# Substitutions in a minibinder for an HNH endonuclease

The target is a bacterial HNH endonuclease.

Target sequence: MSNSWNIPLWLELEVRQRDKRCVYCGIEFTSSRISKKTAPSWEHIINDAKIITRENIALCCCSCNASKGQKELSVWLESKYCQEKNINKDTVSLIIKQALENK

Starting binder sequence: GEVILKYGNLDDVDNPVAAIHYDEETKALFVLVFDRDGGIELVELQVKSPKAKSIAEEIVKKYGLEVDEKGYAAIKPEDIDDIINDVLELAQ

A model of the two together, with the target as the first chain:
Amino acid sequence: MSNSWNIPLWLELEVRQRDKRCVYCGIEFTSSRISKKTAPSWEHIINDAKIITRENIALCCCSCNASKGQKELSVWLESKYCQEKNINKDTVSLIIKQALENK
Amino acid sequence: GEVILKYGNLDDVDNPVAAIHYDEETKALFVLVFDRDGGIELVELQVKSPKAKSIAEEIVKKYGLEVDEKGYAAIKPEDIDDIINDVLELAQ
């Protein structure tokens, strides 16, 4: 179960309406009462809590969030975790593809 | 004007987040409700009507809502059903 991370209401609702699946692995979110693995968590794509923008704030599953940790996105995408889950520049959500293009 | 309502089960939700907003680009009023514990969309009411902006303003006034910098106003969980019904009535 994630906290708000000082995310303003407009951004929270915009991101929730946008990201109904994990932005990395694409799994549909379910209530944390059903499974913590498929529950959403707040993701800072660039790992800097001060970057609170629609381009940097997303929802991902707790598993992907834990795996990525503090790693840079392009580095994490080369990990065994991402290889095993088929998480790559071609399979990630649009917001992640756009983040990769801006690097 | 077009009215679209997507409606889920609110009875088992302990931690909803809800808002009303009028989107200037699309000229549509939205009432949105999500389950914060699962990110599950529970309600999306969309009103595309010449009345949409005035309906939003009337709801903001009636319920004393505070509108943020992007035009979103938070809805208390106890007011969700009443606001949905008021919007539907006003949109007729």
């Amino acid at each position: 179960m994630s906290n708000s991370w000082n995310i303003p209401l407009w951004l929270e609702l915009e991101v929730r309406q946008r990201d109904k699946r994990c932005v990395y692995c694409g799994i549909e979110f379910t209530s944390s009462r059903i499974s913590k693995k498929t529950a959403p968590s707040w993701e800072h794509i660039i790992n800097d809590a001060k970057i609170i923008t629609r381009e940097n704030i997303a929802l991902c599953c707790c598993s992907c969030n834990a795996s990525k940790g503090q790693k840079e996105l392009s580095v994490w995408l080369e990990s065994k975790y991402c290889q095993e889950k088929n998480i790559n520049k071609d399979t990630v959500s649009l917001i992640i593809k756009q983040a990769l293009e801006n690097k | 004007g077009e009215v679209i309502l997507k409606y889920g089960n609110l009875d088992d939700v302990d931690n909803p987040v809800a808002a009303i907003h009028y989107d200037e680009e699309t000229k549509a009023l939205f009432v949105l409700v999500f389950d914060r514990d699962g990110g599950i969309e529970l309600v999306e009411l969309q009103v595309k009507s010449p009345k949409a902006k005035s309906i939003a303003e009337e709801i903001v006034k009636k319920y004393g809502l505070e509108v943020d910098e992007k035009g979103y106003a938070a809805i208390k969980p106890e007011d969700i059903d009443d606001i949905i019904n008021d919007v539907l009535e006003l949109a007729q």

All structures and binding outcomes here are computational estimates, and none has been measured.

## The binder's central strands and the loop at position 36

What does F34→E, on strand 3 of the binder, do to the starting design?

It is predicted to diminish binding. F34 rests against L13, R16 and Q17 on a target helix. Glutamate keeps these neighbours and adds a salt bridge to target K20, but that apparently cannot replace the broad surface of an aromatic ring. The starting design remains the parent, meaning the best design so far, from which each mutant is made.

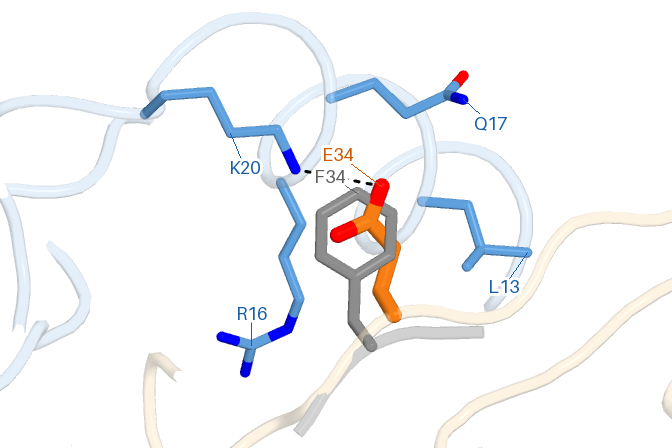
F34→E beside target L13, R16, Q17 and K20, with the old side chain gray, the new one orange and target residues blue. Throughout, dashed lines are the polar contacts of just the one model drawn; the description keeps to bonds found in a majority of the models.

How does F30→K, on the same strand, fare?

The modelled interface improves. F30 has no stable contact with the target, whereas lysine just reaches target Q17. A flexible chain with a hydrogen-bonding tip plausibly suits that amide better than a ring does. This mutant becomes the parent.

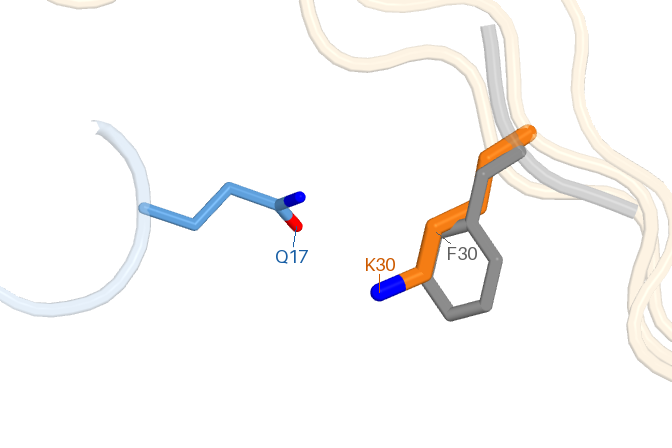
F30→K shown with target Q17.

What follows from V17→Y on strand 2?

The predicted effect is strongly negative. Valine sits against target E12 and L13, while tyrosine keeps only E12. Binder F34 also loses target Q17, and binder R36 loses its salt bridge to target E12 and its packing against target R16. The larger side chain probably pushes the surfaces apart, and V17 stays.

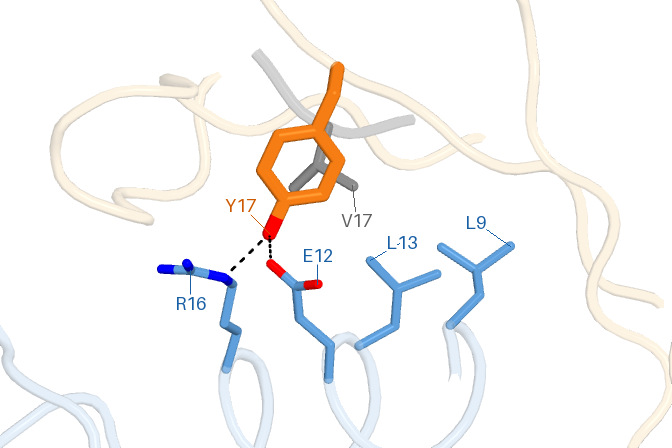
V17→Y among target L9, E12, L13 and R16.

What happens with K30→T + R36→V, on strand 3 and the loop after it?

This mutant is a far poorer predicted binder. Threonine gives up the light contact with target Q17. Valine cannot form arginine's salt bridge with target E12 and only grazes target R16, while binder V17 comes away from target L13. Losing the charge pair is a likely cause, though neither substitution is tested alone. Both are discarded.

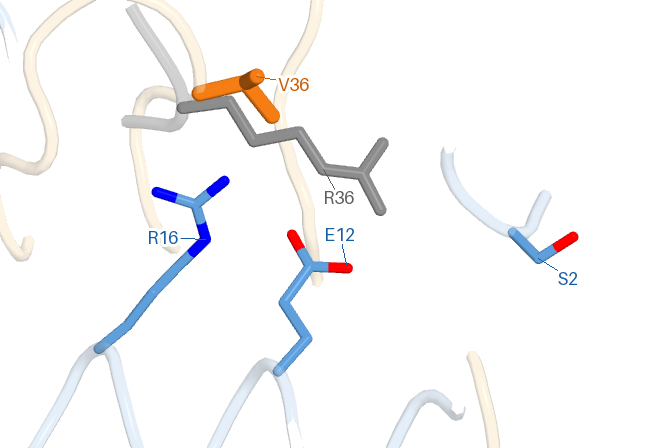
R36→V with target S2, E12 and R16.

How does the interface respond to L32→Y on strand 3?

In the model, it deteriorates. Leucine and tyrosine both lie against target Q17, so the contacts do not explain the difference. The ring may fit the space less comfortably, and the parent keeps L32.

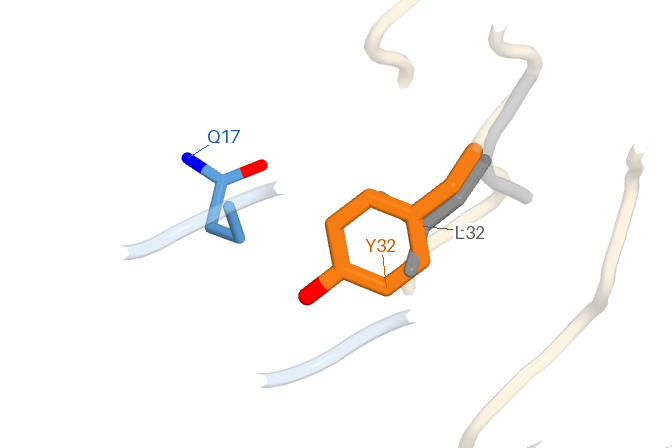
L32→Y next to target Q17.

## The sheet face and its flanking loops

What is the effect of F34→S + D35→R + R36→H + K70→M, spread over strand 3 and two loops?

The combination is predicted to be very harmful, and the mutant cannot be placed reliably on the target. In the parent, F34 covers target L13, R16 and Q17, D35 brushes target R16 and S31, R36 pairs with target E12, and K70 lies against target W10. Removing both the ring and the salt bridge could explain the result, but no single substitution can be blamed. None is kept.

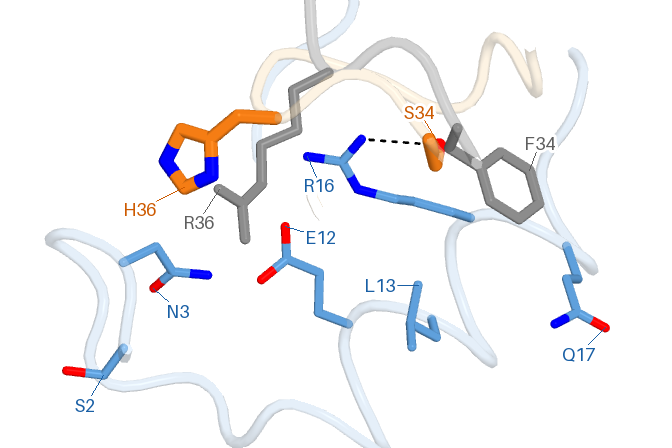
R36→H and F34→S with target S2, N3, E12, L13, R16 and Q17.

What comes of A19→W + Y72→W, on strands 2 and 5?

Predicted binding falls sharply, and the bound arrangement becomes uncertain. In the parent, A19 lightly meets target L9 and L13, and Y72 presses on target W10 and L13. Either tryptophan, or both, may overfill this hydrophobic patch. The parent stands.

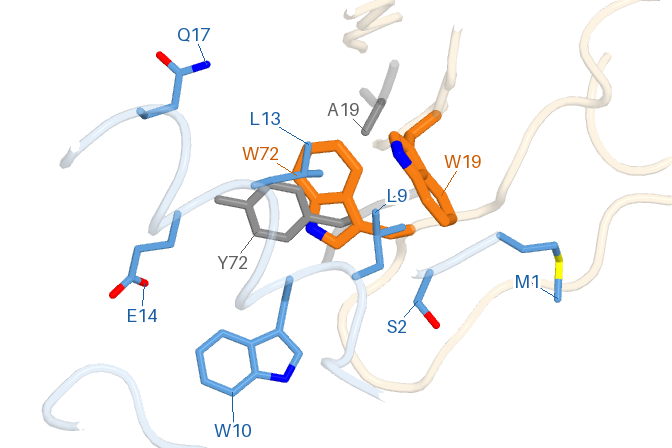
Y72→W and A19→W with target residues including L9, W10 and L13.

How does R36→W + G39→Y, in the loop and on strand 4, compare with the parent?

The modelled interface deteriorates greatly. Where glycine only skims target R16 and P40, tyrosine packs against target F29, T30, S31 and P40 and hydrogen-bonds to the S31 backbone. Tryptophan, however, keeps none of arginine's contacts with target E12 and R16, and binder V17 loses target L13. The new packing seemingly cannot make up for losses along the helix, and the pair is dropped.

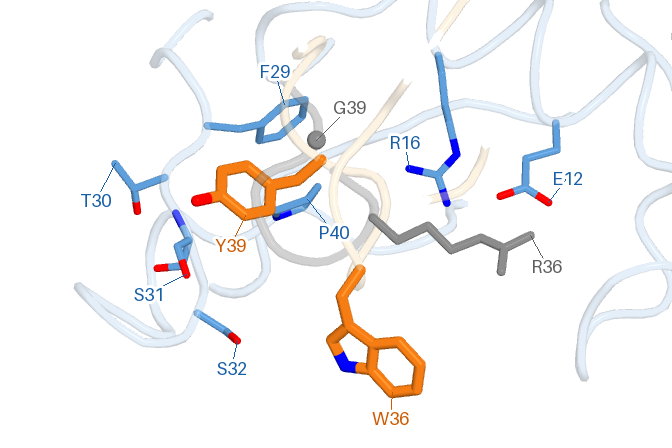
G39→Y and R36→W with target E12, R16, F29 through S32, and P40.

What does the charge reversal E41→R on strand 4 do?

It is predicted to be harmless, with no clear gain. E41 forms a salt bridge with target K20, which arginine hardly reaches. This suggests that the bridge contributes little, as is common for charge pairs exposed to water. The parent retains E41.

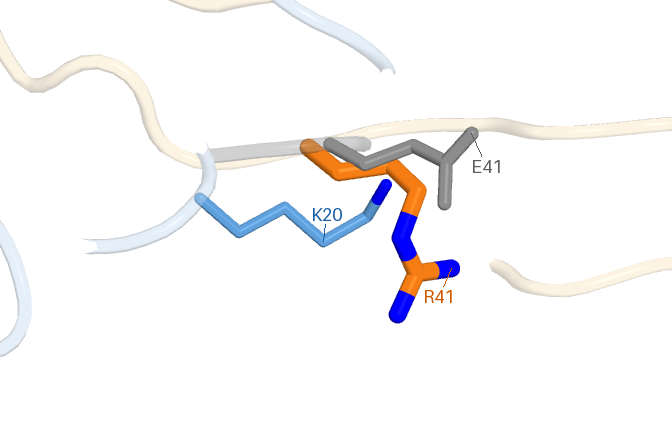
E41→R near target K20.

What does the charge reversal R36→E do in the adjoining loop?

This substitution is predicted to diminish binding. Arginine pairs with target E12 and lies along target R16 despite their shared charge, while glutamate holds on to neither. Binder V17 also loses target E12 and L13, and binder I40 loses target T30. Together with the valine, histidine and tryptophan mutants, this suggests that position 36 needs arginine's reach and positive charge. R36 stays.

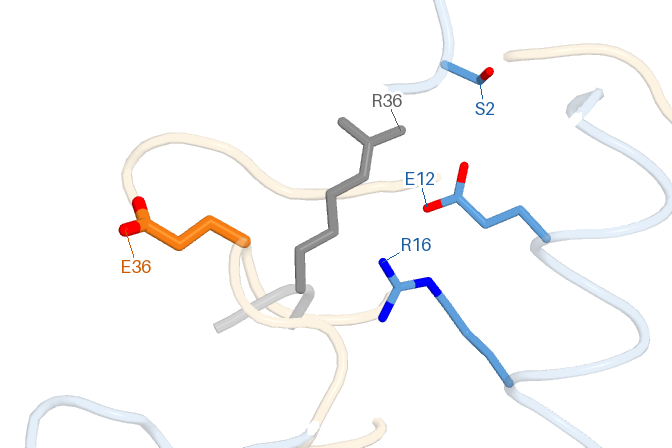
R36→E with target S2, E12 and R16.

How does A19→I + D37→M + D68→I + E69→V, on strand 2 and in the loops, turn out?

The predicted effect is strongly negative, and no trustworthy bound structure emerges. In the parent, D68 rests on target W10 and E69 hydrogen-bonds to it, while A19 grazes target L9 and L13 and D37 grazes target A39 and P40. Valine's side chain cannot make that hydrogen bond, and isoleucine may crowd position 19, but these possible causes cannot be separated. The set is rejected.

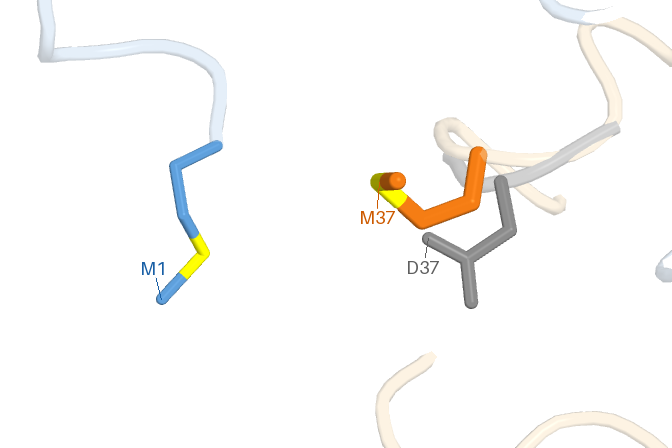
D37→M with target M1, the mutant superimposed on the earlier design's pose.

What results from V13→A + P16→I, in a binder loop and on strand 2?

The pair is predicted to boost binding. Neither position contacts the target steadily, before or after. Elsewhere, binder D68 gains a hydrogen bond to the backbone of target W10, and binder Y72 gains packing against target L9. A small change in how the binder sits may be responsible, though which substitution matters is unknown. Both enter the parent.

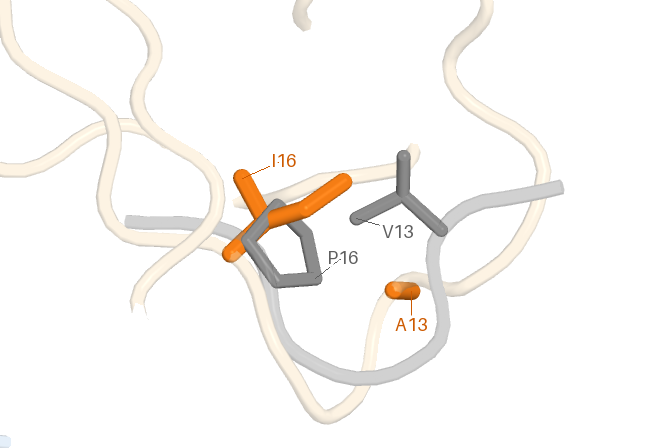
V13→A and P16→I, with the earlier binder superimposed on the mutant's pose and no target residue near enough to draw.

What does A19→L on strand 2 do by itself?

It gives a much poorer predicted binder. Alanine's light contact with target L9 and L13 gives way to a complex that cannot be modelled with confidence. Leucine would suit those neighbours chemically, so its size is the likelier problem, which also fits the mutants carrying tryptophan or isoleucine here. A19 is retained.

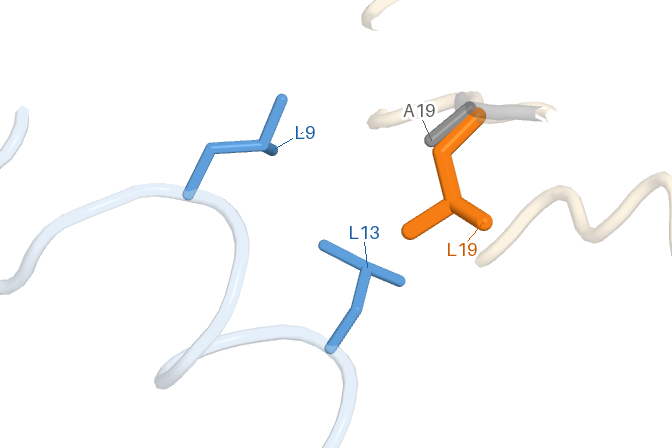
A19→L beside target L9 and L13.

## The interface rim and the aromatic positions

How does G8→F + D23→N + F34→Y + A56→F perform?

Predicted binding is essentially unchanged. Binder positions 8 (loop), 23 (strand 2) and 56 (helix 1) make no lasting target contact in either form. Y34 preserves the packing against target L13, R16 and Q17 and adds a hydrogen bond to target K20, consistent with a ring being what matters here. Meanwhile, binder D68 loses its bond to the target W10 backbone and binder Y72 loses target L9. Gains and losses may cancel, and the parent stays.

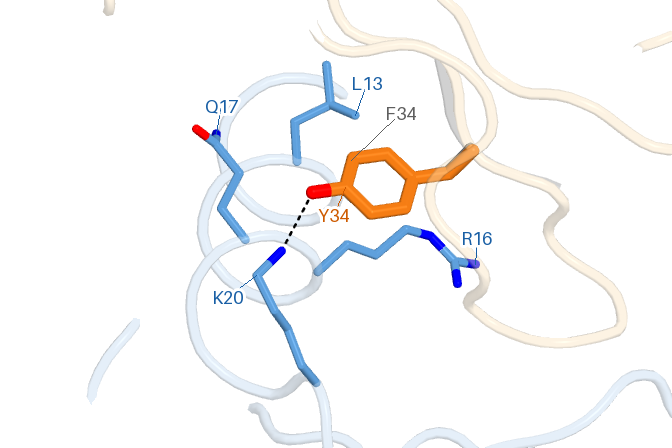
F34→Y with target L13, R16, Q17 and K20.

What happens with D23→N + E44→S + E66→K + N85→K, on strand 2, strand 4, a loop and helix 2, respectively?

The modelled interface improves. Of the old residues, only E44 even brushes the target, at K20, and none of the new ones makes a steady contact. Binder D37 now packs against target S31 and hydrogen-bonds to it and to the S32 backbone, while binder D68 loses its bond to the target W10 backbone. The binder becomes less negative, which might help indirectly, but the contacts single out no substitution. All four are carried forward.

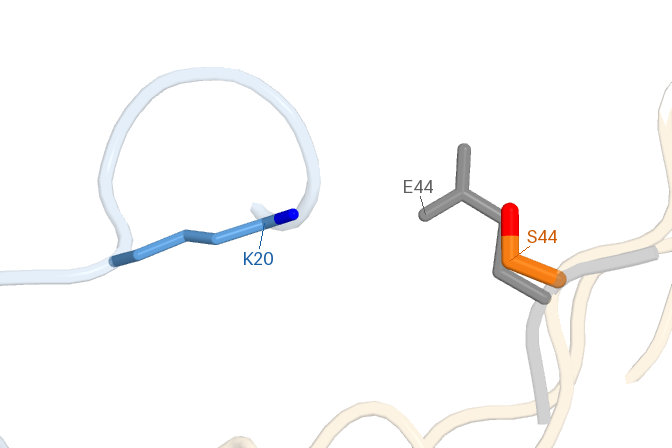
E44→S shown with target K20.

What about D12→E + H21→Y + S44→E + K85→N, which alters a loop and strand 2 and restores two starting residues?

This mutant is predicted to bind less well. None of these binder positions touches the target consistently, before or after, so the contacts offer no explanation. The reversions may undo part of the previous gain, but D12→E or H21→Y could equally be responsible. The parent is unchanged.

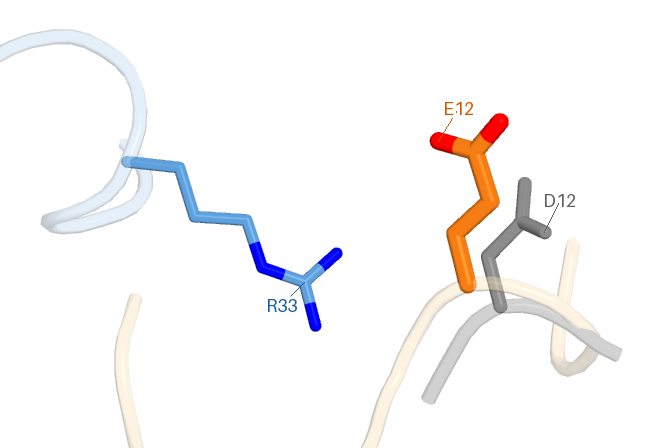
D12→E shown with target R33.

What is the outcome of Y72→R + A74→T on strand 5?

The pair is predicted to be very harmful, leaving the binder without a dependable placement. In the parent, Y72 packs against target L9, W10 and L13, and A74 just reaches L9. Putting a charge where a ring covered this hydrophobic patch is a plausible cause, although threonine may contribute. Neither is adopted.

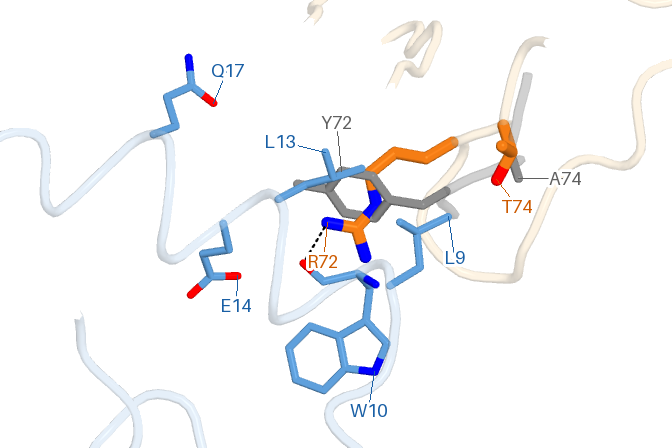
Y72→R and A74→T with target L9, W10, L13, E14 and Q17.

## The interface as a whole

The best design carries V13→A + P16→I + D23→N + F30→K + E44→S + E66→K + N85→K. It is a far better predicted binder than the start, and its interface is modelled with confidence.

Final binder sequence: GEVILKYGNLDDADNIVAAIHYNEETKALKVLVFDRDGGIELVSLQVKSPKAKSIAEEIVKKYGLKVDEKGYAAIKPEDIDDIIKDVLELAQ

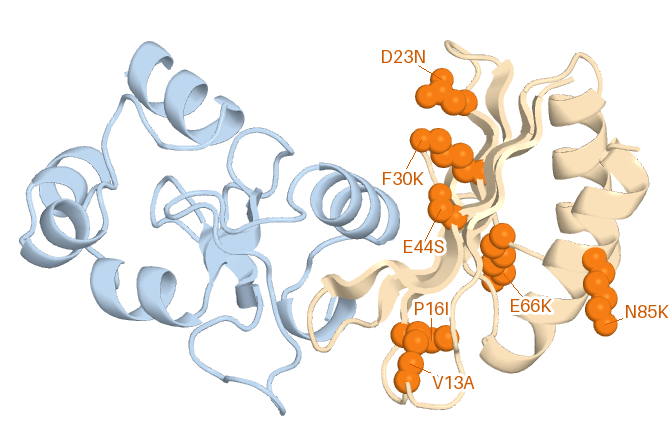
The final complex, with the target pale blue, the binder pale orange and side chains that differ from the start as orange spheres.

The predictions favor a binder that fits closely along the target helix from L9 to Q17. Aromatic side chains suit two binder positions: Y72 over target L9, W10 and L13, and F34 across target L13, R16 and Q17, where tyrosine also appears tolerated. Nearby, modest nonpolar residues are preferred, with valine at binder position 17, alanine at 19 and leucine at 32.

Around this core, the predictions favor well-placed polar groups. Binder position 36 calls for arginine to pair with target E12, and position 30 for lysine, which hydrogen-bonds to target Q17 in the final model. Binder D68, E69 and K70 gather around target W10, and binder D37 bonds to target S31 and S32, though none of these is tested alone. The salt bridge from binder E41 to target K20 appears dispensable, and substitutions away from the interface can help for reasons that remain unclear.

The predictions argue against adding bulk at binder positions 17, 19 or 32, replacing R36, or trading the ring at 34, and probably at 72, for a charge. New contacts at the rim are not expected to repay a poorer fit against the helix.